A minibinder against ribosome hibernation promoting factor

The target was ribosome hibernation promoting factor from Xanthomonadales, or possibly one domain of it: MQIQISGQHIQVTPALRERVEQQIGRFERLFDNITGLDVVLSVDKAEHKAGGTLHCSGTRLHAEGHARLQDGTISDRMYAAIDEMVTKLADQLKKHKEKLKDHHNAEGREARAAVE

The starting binder was a chain of 74 residues: MKKKKAKKIIKKLAKELKKIGGKLTGEPKFYEDSVEVRDKNGDLWLFYIEDLEKYEENPEELKKLFEEEYKKNQ

The site centred on the target's loop from His9 to Thr13 and the helix beginning at Pro14, and extended to the region around its Asp76 and Tyr79. The binder's second strand paired with that loop, while its third helix lay against target residues Val12 to Arg17. All structures and binding outcomes here were estimated computationally, and none was measured.

We began with E36Q, F66Y and E69R. Owing to these edits, the predicted complex weakened greatly, and no reliable binding pose emerged. In the binder's third helix, Phe66 had rested on the target's Thr13 and Pro14, and Glu69 had formed a salt bridge with its Arg17; Glu36 had only grazed its His48. Placing arginine opposite arginine was the likeliest problem, though the edits could not be separated.

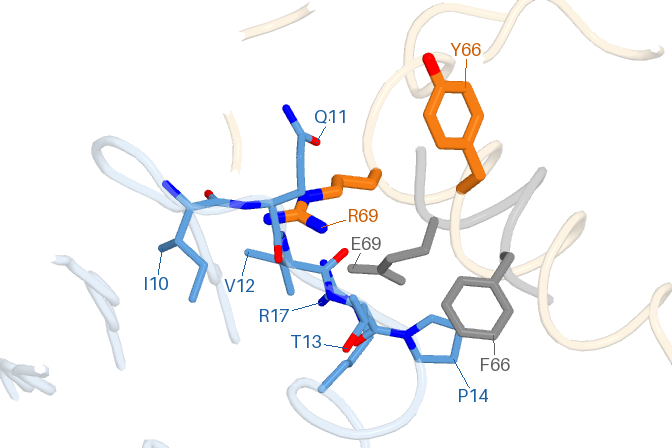
E69R and F66Y overlaid on the earlier pose near target Thr13, Pro14 and Arg17, with old side chains gray, new ones orange and target residues blue. The close-ups each come from a single predicted structure, whose polar contacts are dashed; a bond that most other predictions lack is treated as absent in the text.

Given Y31K, E69N and N73E, the model expected much diminished binding, again without a dependable pose. Binder Tyr31 had touched the target's Ser75, and binder Asn73 had hydrogen-bonded to the backbone of its Val12. Asparagine at 69, shorter than glutamate and neutral, could not have kept the salt bridge to target Arg17.

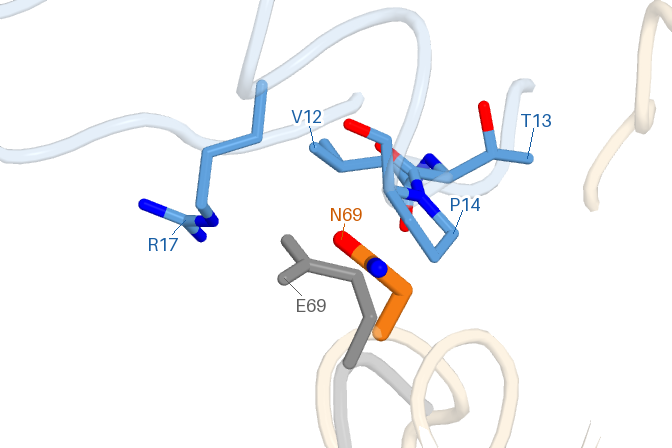
E69N overlaid on the earlier pose, with target Val12, Thr13, Pro14 and Arg17.

Predicted affinity after L17F, Y31K and N73E stood far below that of the starting design, and the placement was uncertain. Binder Leu17 had made no lasting target contact. Glu69 was intact here, which cast suspicion on the edits shared with the previous design. Glutamate at 73, unlike asparagine, has no side-chain amide to donate a hydrogen bond to the target's backbone.

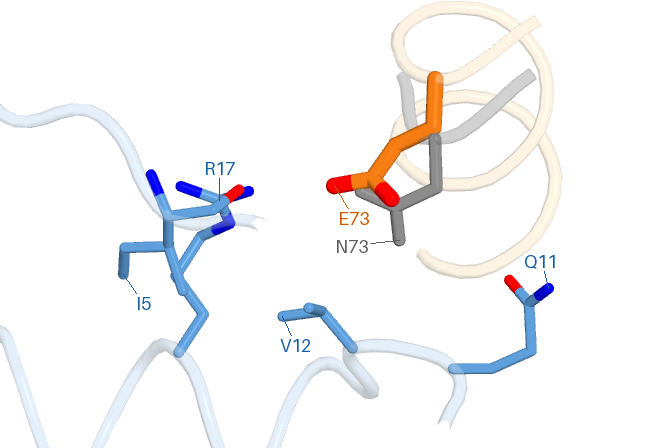
N73E overlaid on the earlier pose, with target Ile5, Gln11, Val12 and Arg17.

Y31K, D51M and N73Q made predicted binding stronger, and this became the working design. The longer Gln73 still lay on the target's Val12 but now hydrogen-bonded to the backbone of its Ile5. In the binder's second helix, Met51 covered target Pro14 as well as Ala15, a nonpolar patch that plausibly suited it better than aspartate. Lys31 had no steady partner, but was evidently tolerable.

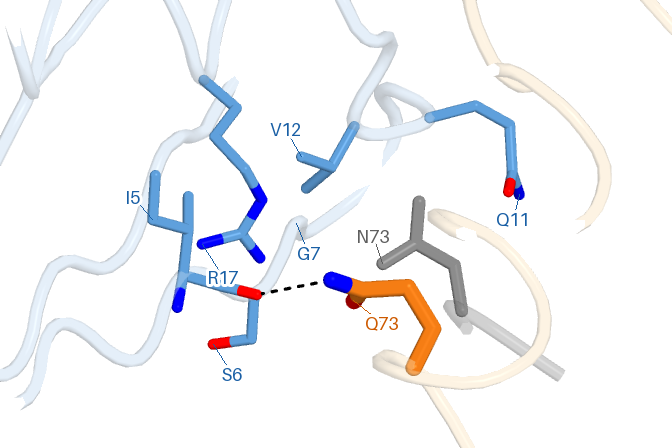
N73Q with target Ile5, Gly7 and Val12.

Owing to R38E, L46V and Y48F, the modelled complex weakened sharply and lost any trustworthy pose. On the binder's second strand, Leu46 had met the target's Ile10, and Tyr48 its Ala15, Leu16 and Tyr79; Arg38 had only brushed its His9. Shortening one packing residue and removing the other's hydroxyl may have loosened the strand.

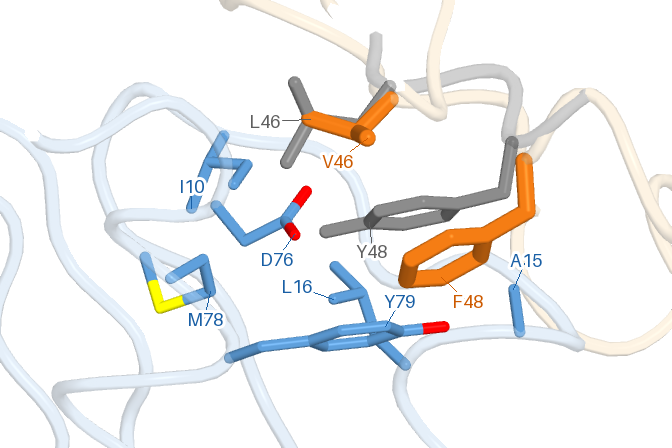
Y48F and L46V overlaid on the earlier pose, with target Ile10, Ala15, Leu16 and Tyr79.

Given S34Y and D43N, the model expected improved binding, and both edits joined the working design. Binder Asn43 gave up the aspartate's hydrogen bond to target Gln11 and lay against Ile10 as well as His9, where a neutral side chain might sit more comfortably. On the first strand, Ser34 had skimmed target Ser75; Tyr34 reached lightly toward His48, Asp76 and Arg77. These modest shifts did not clearly explain the gain.

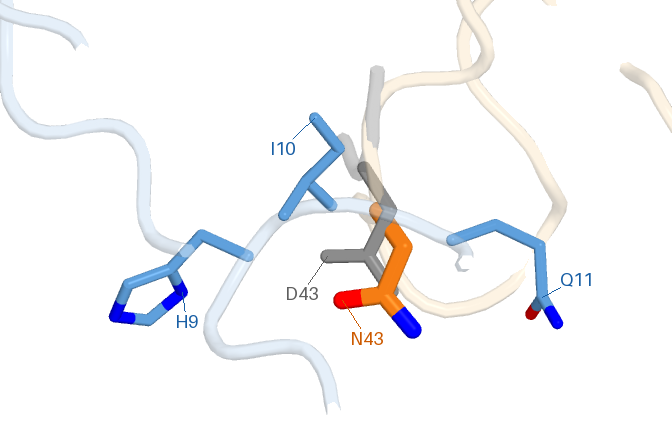
D43N with target His9, Ile10 and Gln11.

Predicted affinity after Y34S, N43E and Q73N stood far below that of the working design. Binder Ser34 fell back to grazing target Ser75, Glu43 kept target His9 but lost Ile10, and Asn73 stayed on target Val12 without the hydrogen bond to Ile5. The result fitted a preference for reach at 34 and 73 and neutrality at 43.

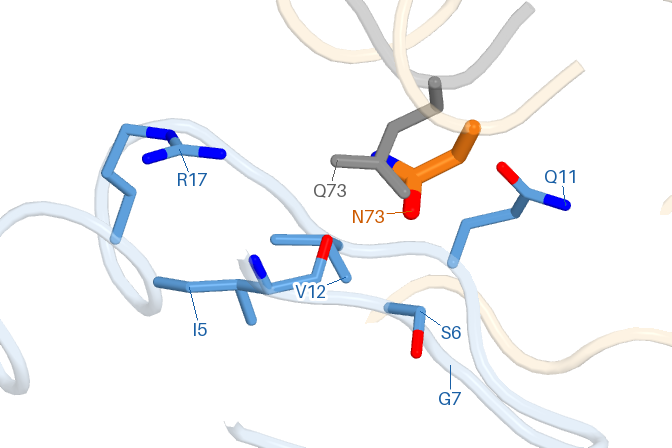
Q73N with target Ile5, Gly7 and Val12.

L44Y, Y48W and Y70I made predicted binding much weaker. Binder Tyr44 preserved the backbone pairing with target His9 and Gln11. Trp48, however, lost target Ala15 and the hydrogen bond that tyrosine was then making to Asp76, while Ile70 scarcely reached target Gln11, on which Tyr70 had rested. Binder Lys54 also lost its salt bridge to target Glu18. The bulkier tryptophan apparently bought no extra packing.

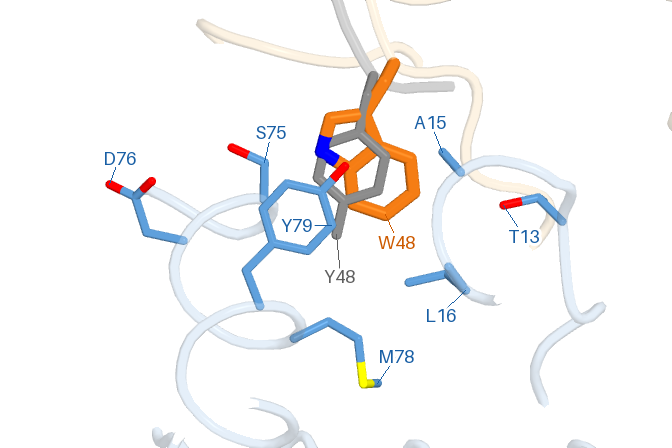
Y48W with target Ala15, Leu16, Asp76 and Tyr79.

Owing to E32R, L44I and L46P, the predicted complex strengthened, giving a new working design. Binder Ile44 kept the backbone pairing and the contact with target Val43, and added Ile10. Pro46 touched target Thr13 and Leu16 as well as Ile10. Proline often disrupts strands, but its compact ring seemed to fit here. Arg32, replacing a glutamate without steady contacts, sat near the target's like-charged Arg77, while binder Lys31 gained a salt bridge to target Asp76.

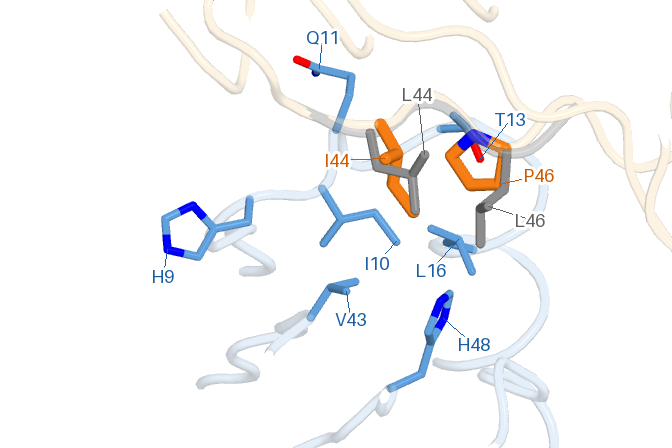
L44I and L46P with target Ile10, Thr13, Leu16 and Val43.

Given K54Q and K72F, the model expected greatly diminished binding. Neutral Gln54 dropped the salt bridge to the target's Glu18. Phe72 removed a positive charge near its Arg17 but found nothing to lie against. The binder's loop also lost the bridges from Lys31 to target Asp76 and from Asp33 to target Arg77. Any relief from repulsion was apparently outweighed.

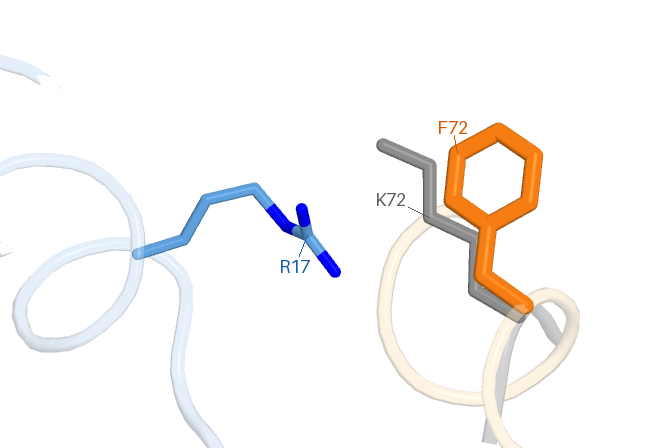
K72F with target Arg17.

Predicted affinity after W45Y and Y48F stood below that of the working design. Binder Tyr45 stayed on target Gln11 and added Thr13, and Phe48 kept the tyrosine's partners. Binder Asp39 gained a hydrogen bond to target Gln11, while Lys31 lost its bridge to target Asp76. The contacts at the edited positions did not explain the decline.

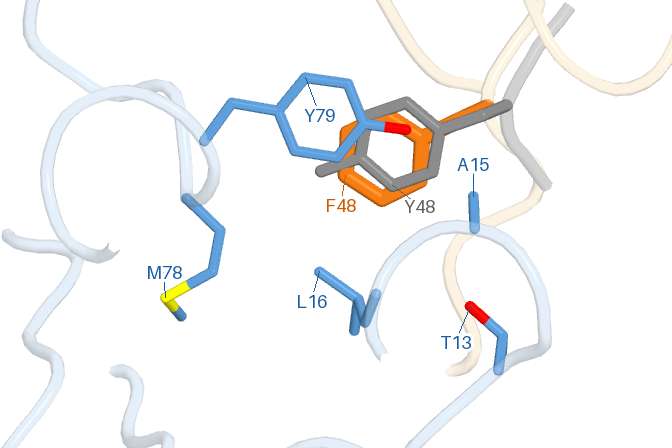
Y48F with target Ala15, Leu16 and Tyr79.

I44V and L65Q made predicted binding far weaker. Binder Val44 still paired through its backbone but, being a carbon smaller, no longer reached the target's Ile10 or Val43. Gln65 remained on target Pro14, offering a polar amide where leucine had offered hydrocarbon, and binder Met51 slipped off that proline. Poorer nonpolar packing was a reasonable explanation.

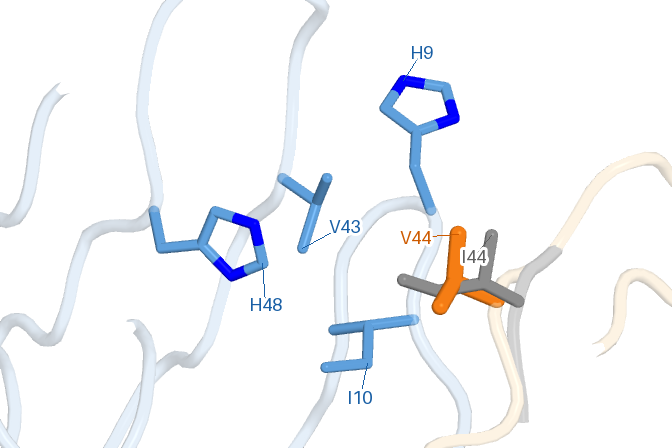
I44V with target His9, Ile10 and Val43.

Owing to W45L and F66W, the modelled complex weakened greatly. Binder Leu45 kept target Gln11 and added Thr13, and Trp66 lay on target Thr13 and Pro14 as phenylalanine had. With no partner lost, the contacts left the drop unexplained; the changes in size may have disturbed the binder's own packing.

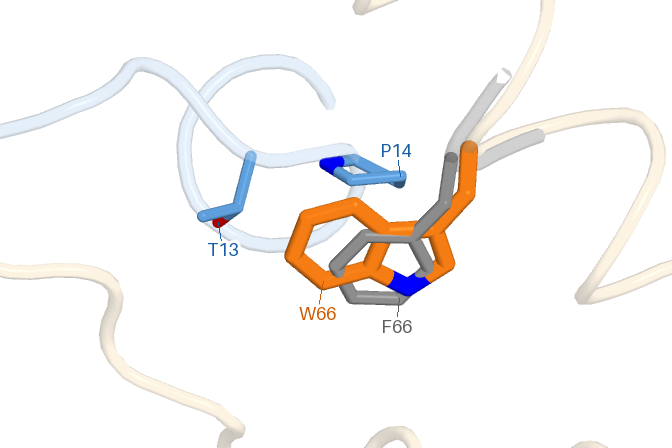
F66W with target Thr13 and Pro14.

Given P46L and M51D, the model expected much diminished binding. Both edits restored starting residues. Binder Leu46 kept target Ile10 but lost Thr13 and Leu16, while Asp51 left target Pro14 and only skimmed Ala15 and Tyr79. The salt bridges from binder Lys31 and Asp33 also disappeared. This supported Pro46 and Met51 as a pair, without showing which mattered more.

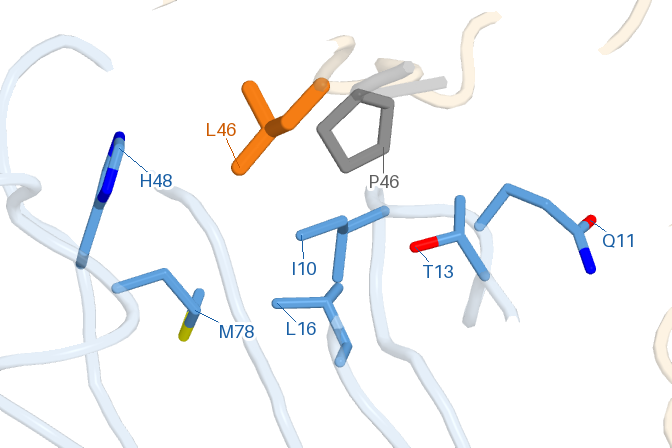
P46L with target Ile10, Thr13 and Leu16.

Predicted affinity after P46D and E69K stood far below that of the working design, with no credible pose. Aspartate put a charge where binder Pro46 had met the target's nonpolar Ile10 and Leu16, and lysine reversed the charge facing its Arg17. Either could have been enough.

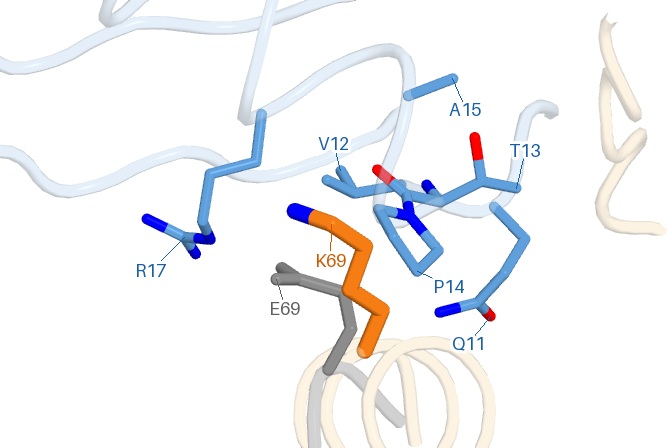
E69K overlaid on the earlier pose, with target Val12, Pro14 and Arg17.

I44L, Y48F and K72R made predicted binding much weaker. Binder Leu44 held target Ile10 but lost Val43, and Phe48 again kept the tyrosine's contacts. Arg72 now pressed against the target's Arg17, possibly adding repulsion, and the bridge from binder Lys31 to target Asp76 was gone.

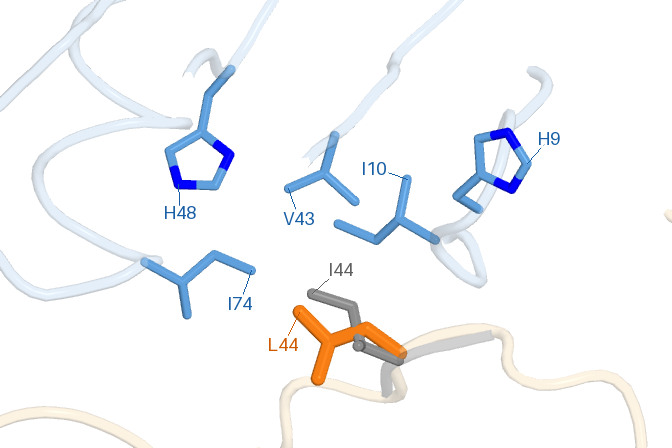
I44L with target His9, Ile10 and Val43.

Owing to Y34R, Y48L and E69A, the predicted complex weakened sharply. In the working design, binder Tyr34 had come to lie on target Asp76 and hydrogen-bond to it; Arg34 found no stable partner. Leu48 kept target Tyr79 but lost Ala15 and Leu16, and Ala69 lost target Val12 and the salt bridge to Arg17. New hydrogen bonds from binder residues 69 and 73 to the target's loop apparently did not compensate.

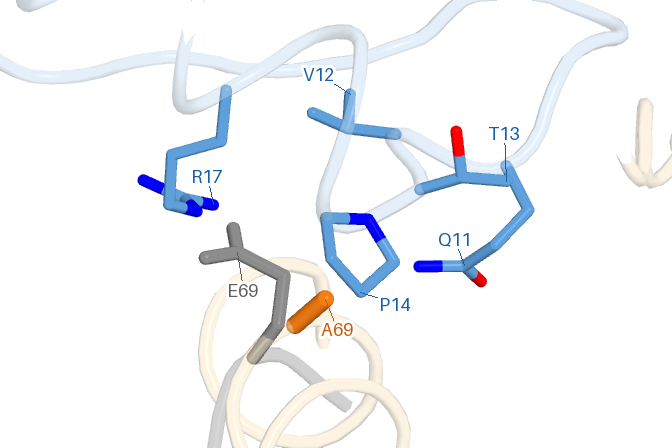
E69A with target Val12, Thr13, Pro14 and Arg17.

Given L13I and K31Y, the model expected diminished binding. Binder position 13 stayed clear of the target with either side chain, while Tyr31 gave up the salt bridge to target Asp76 and gained nothing in return. That pointed toward the lysine, although an effect of Ile13 on the fold could not be excluded.

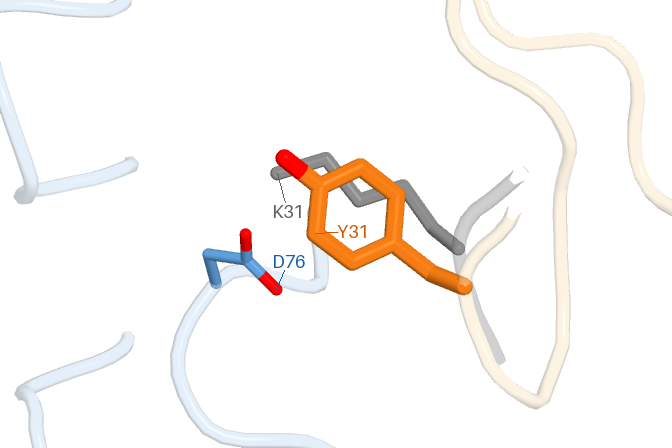
K31Y with target Asp76.

The best design overall was therefore the one produced by E32R, L44I and L46P, which also carried Y31K, S34Y, D43N, D51M and N73Q. Its interface was modelled with confidence, and it was predicted to bind far better than the start: MKKKKAKKIIKKLAKELKKIGGKLTGEPKFKRDYVEVRDKNGNIWPFYIEMLEKYEENPEELKKLFEEEYKKQQ

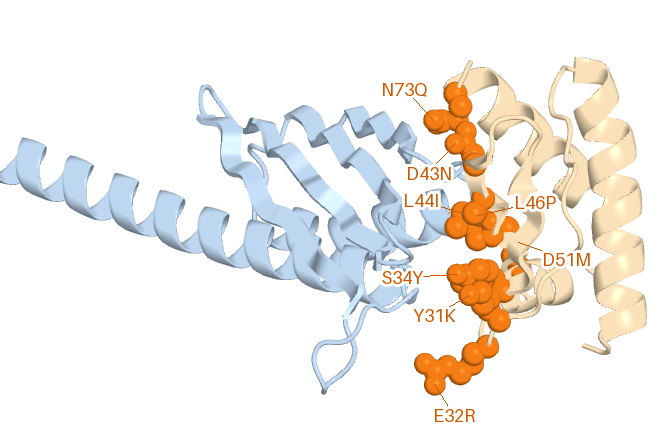
The whole final complex, with the target pale blue, the binder pale orange and side chains that differ from the start as orange spheres.

So what did this target want? Edits always came in groups, so each preference was an inference. The predictions favored a binder strand paired with the target's His9 and Gln11, carrying a neutral amide at 43, isoleucine at 44 to span target Ile10 and Val43, and proline at 46 against target Ile10, Thr13 and Leu16. Tryptophan at 45 and tyrosine at 48 were best retained. Around the target's Pro14, they favored nonpolar cover from binder Met51, Leu65 and Phe66.

At the edges, the predictions favored complementary charges: binder Glu69 with target Arg17, Lys54 with Glu18, Lys31 with Asp76 and Asp33 with Arg77. Binder Tyr34 and Gln73 added hydrogen bonds to target Asp76 and the Ile5 backbone. The changes to avoid were removing or reversing the charge at 69, placing acids at 43, 46, 51 or 73, shrinking 44, and enlarging 48 or 66 to tryptophan.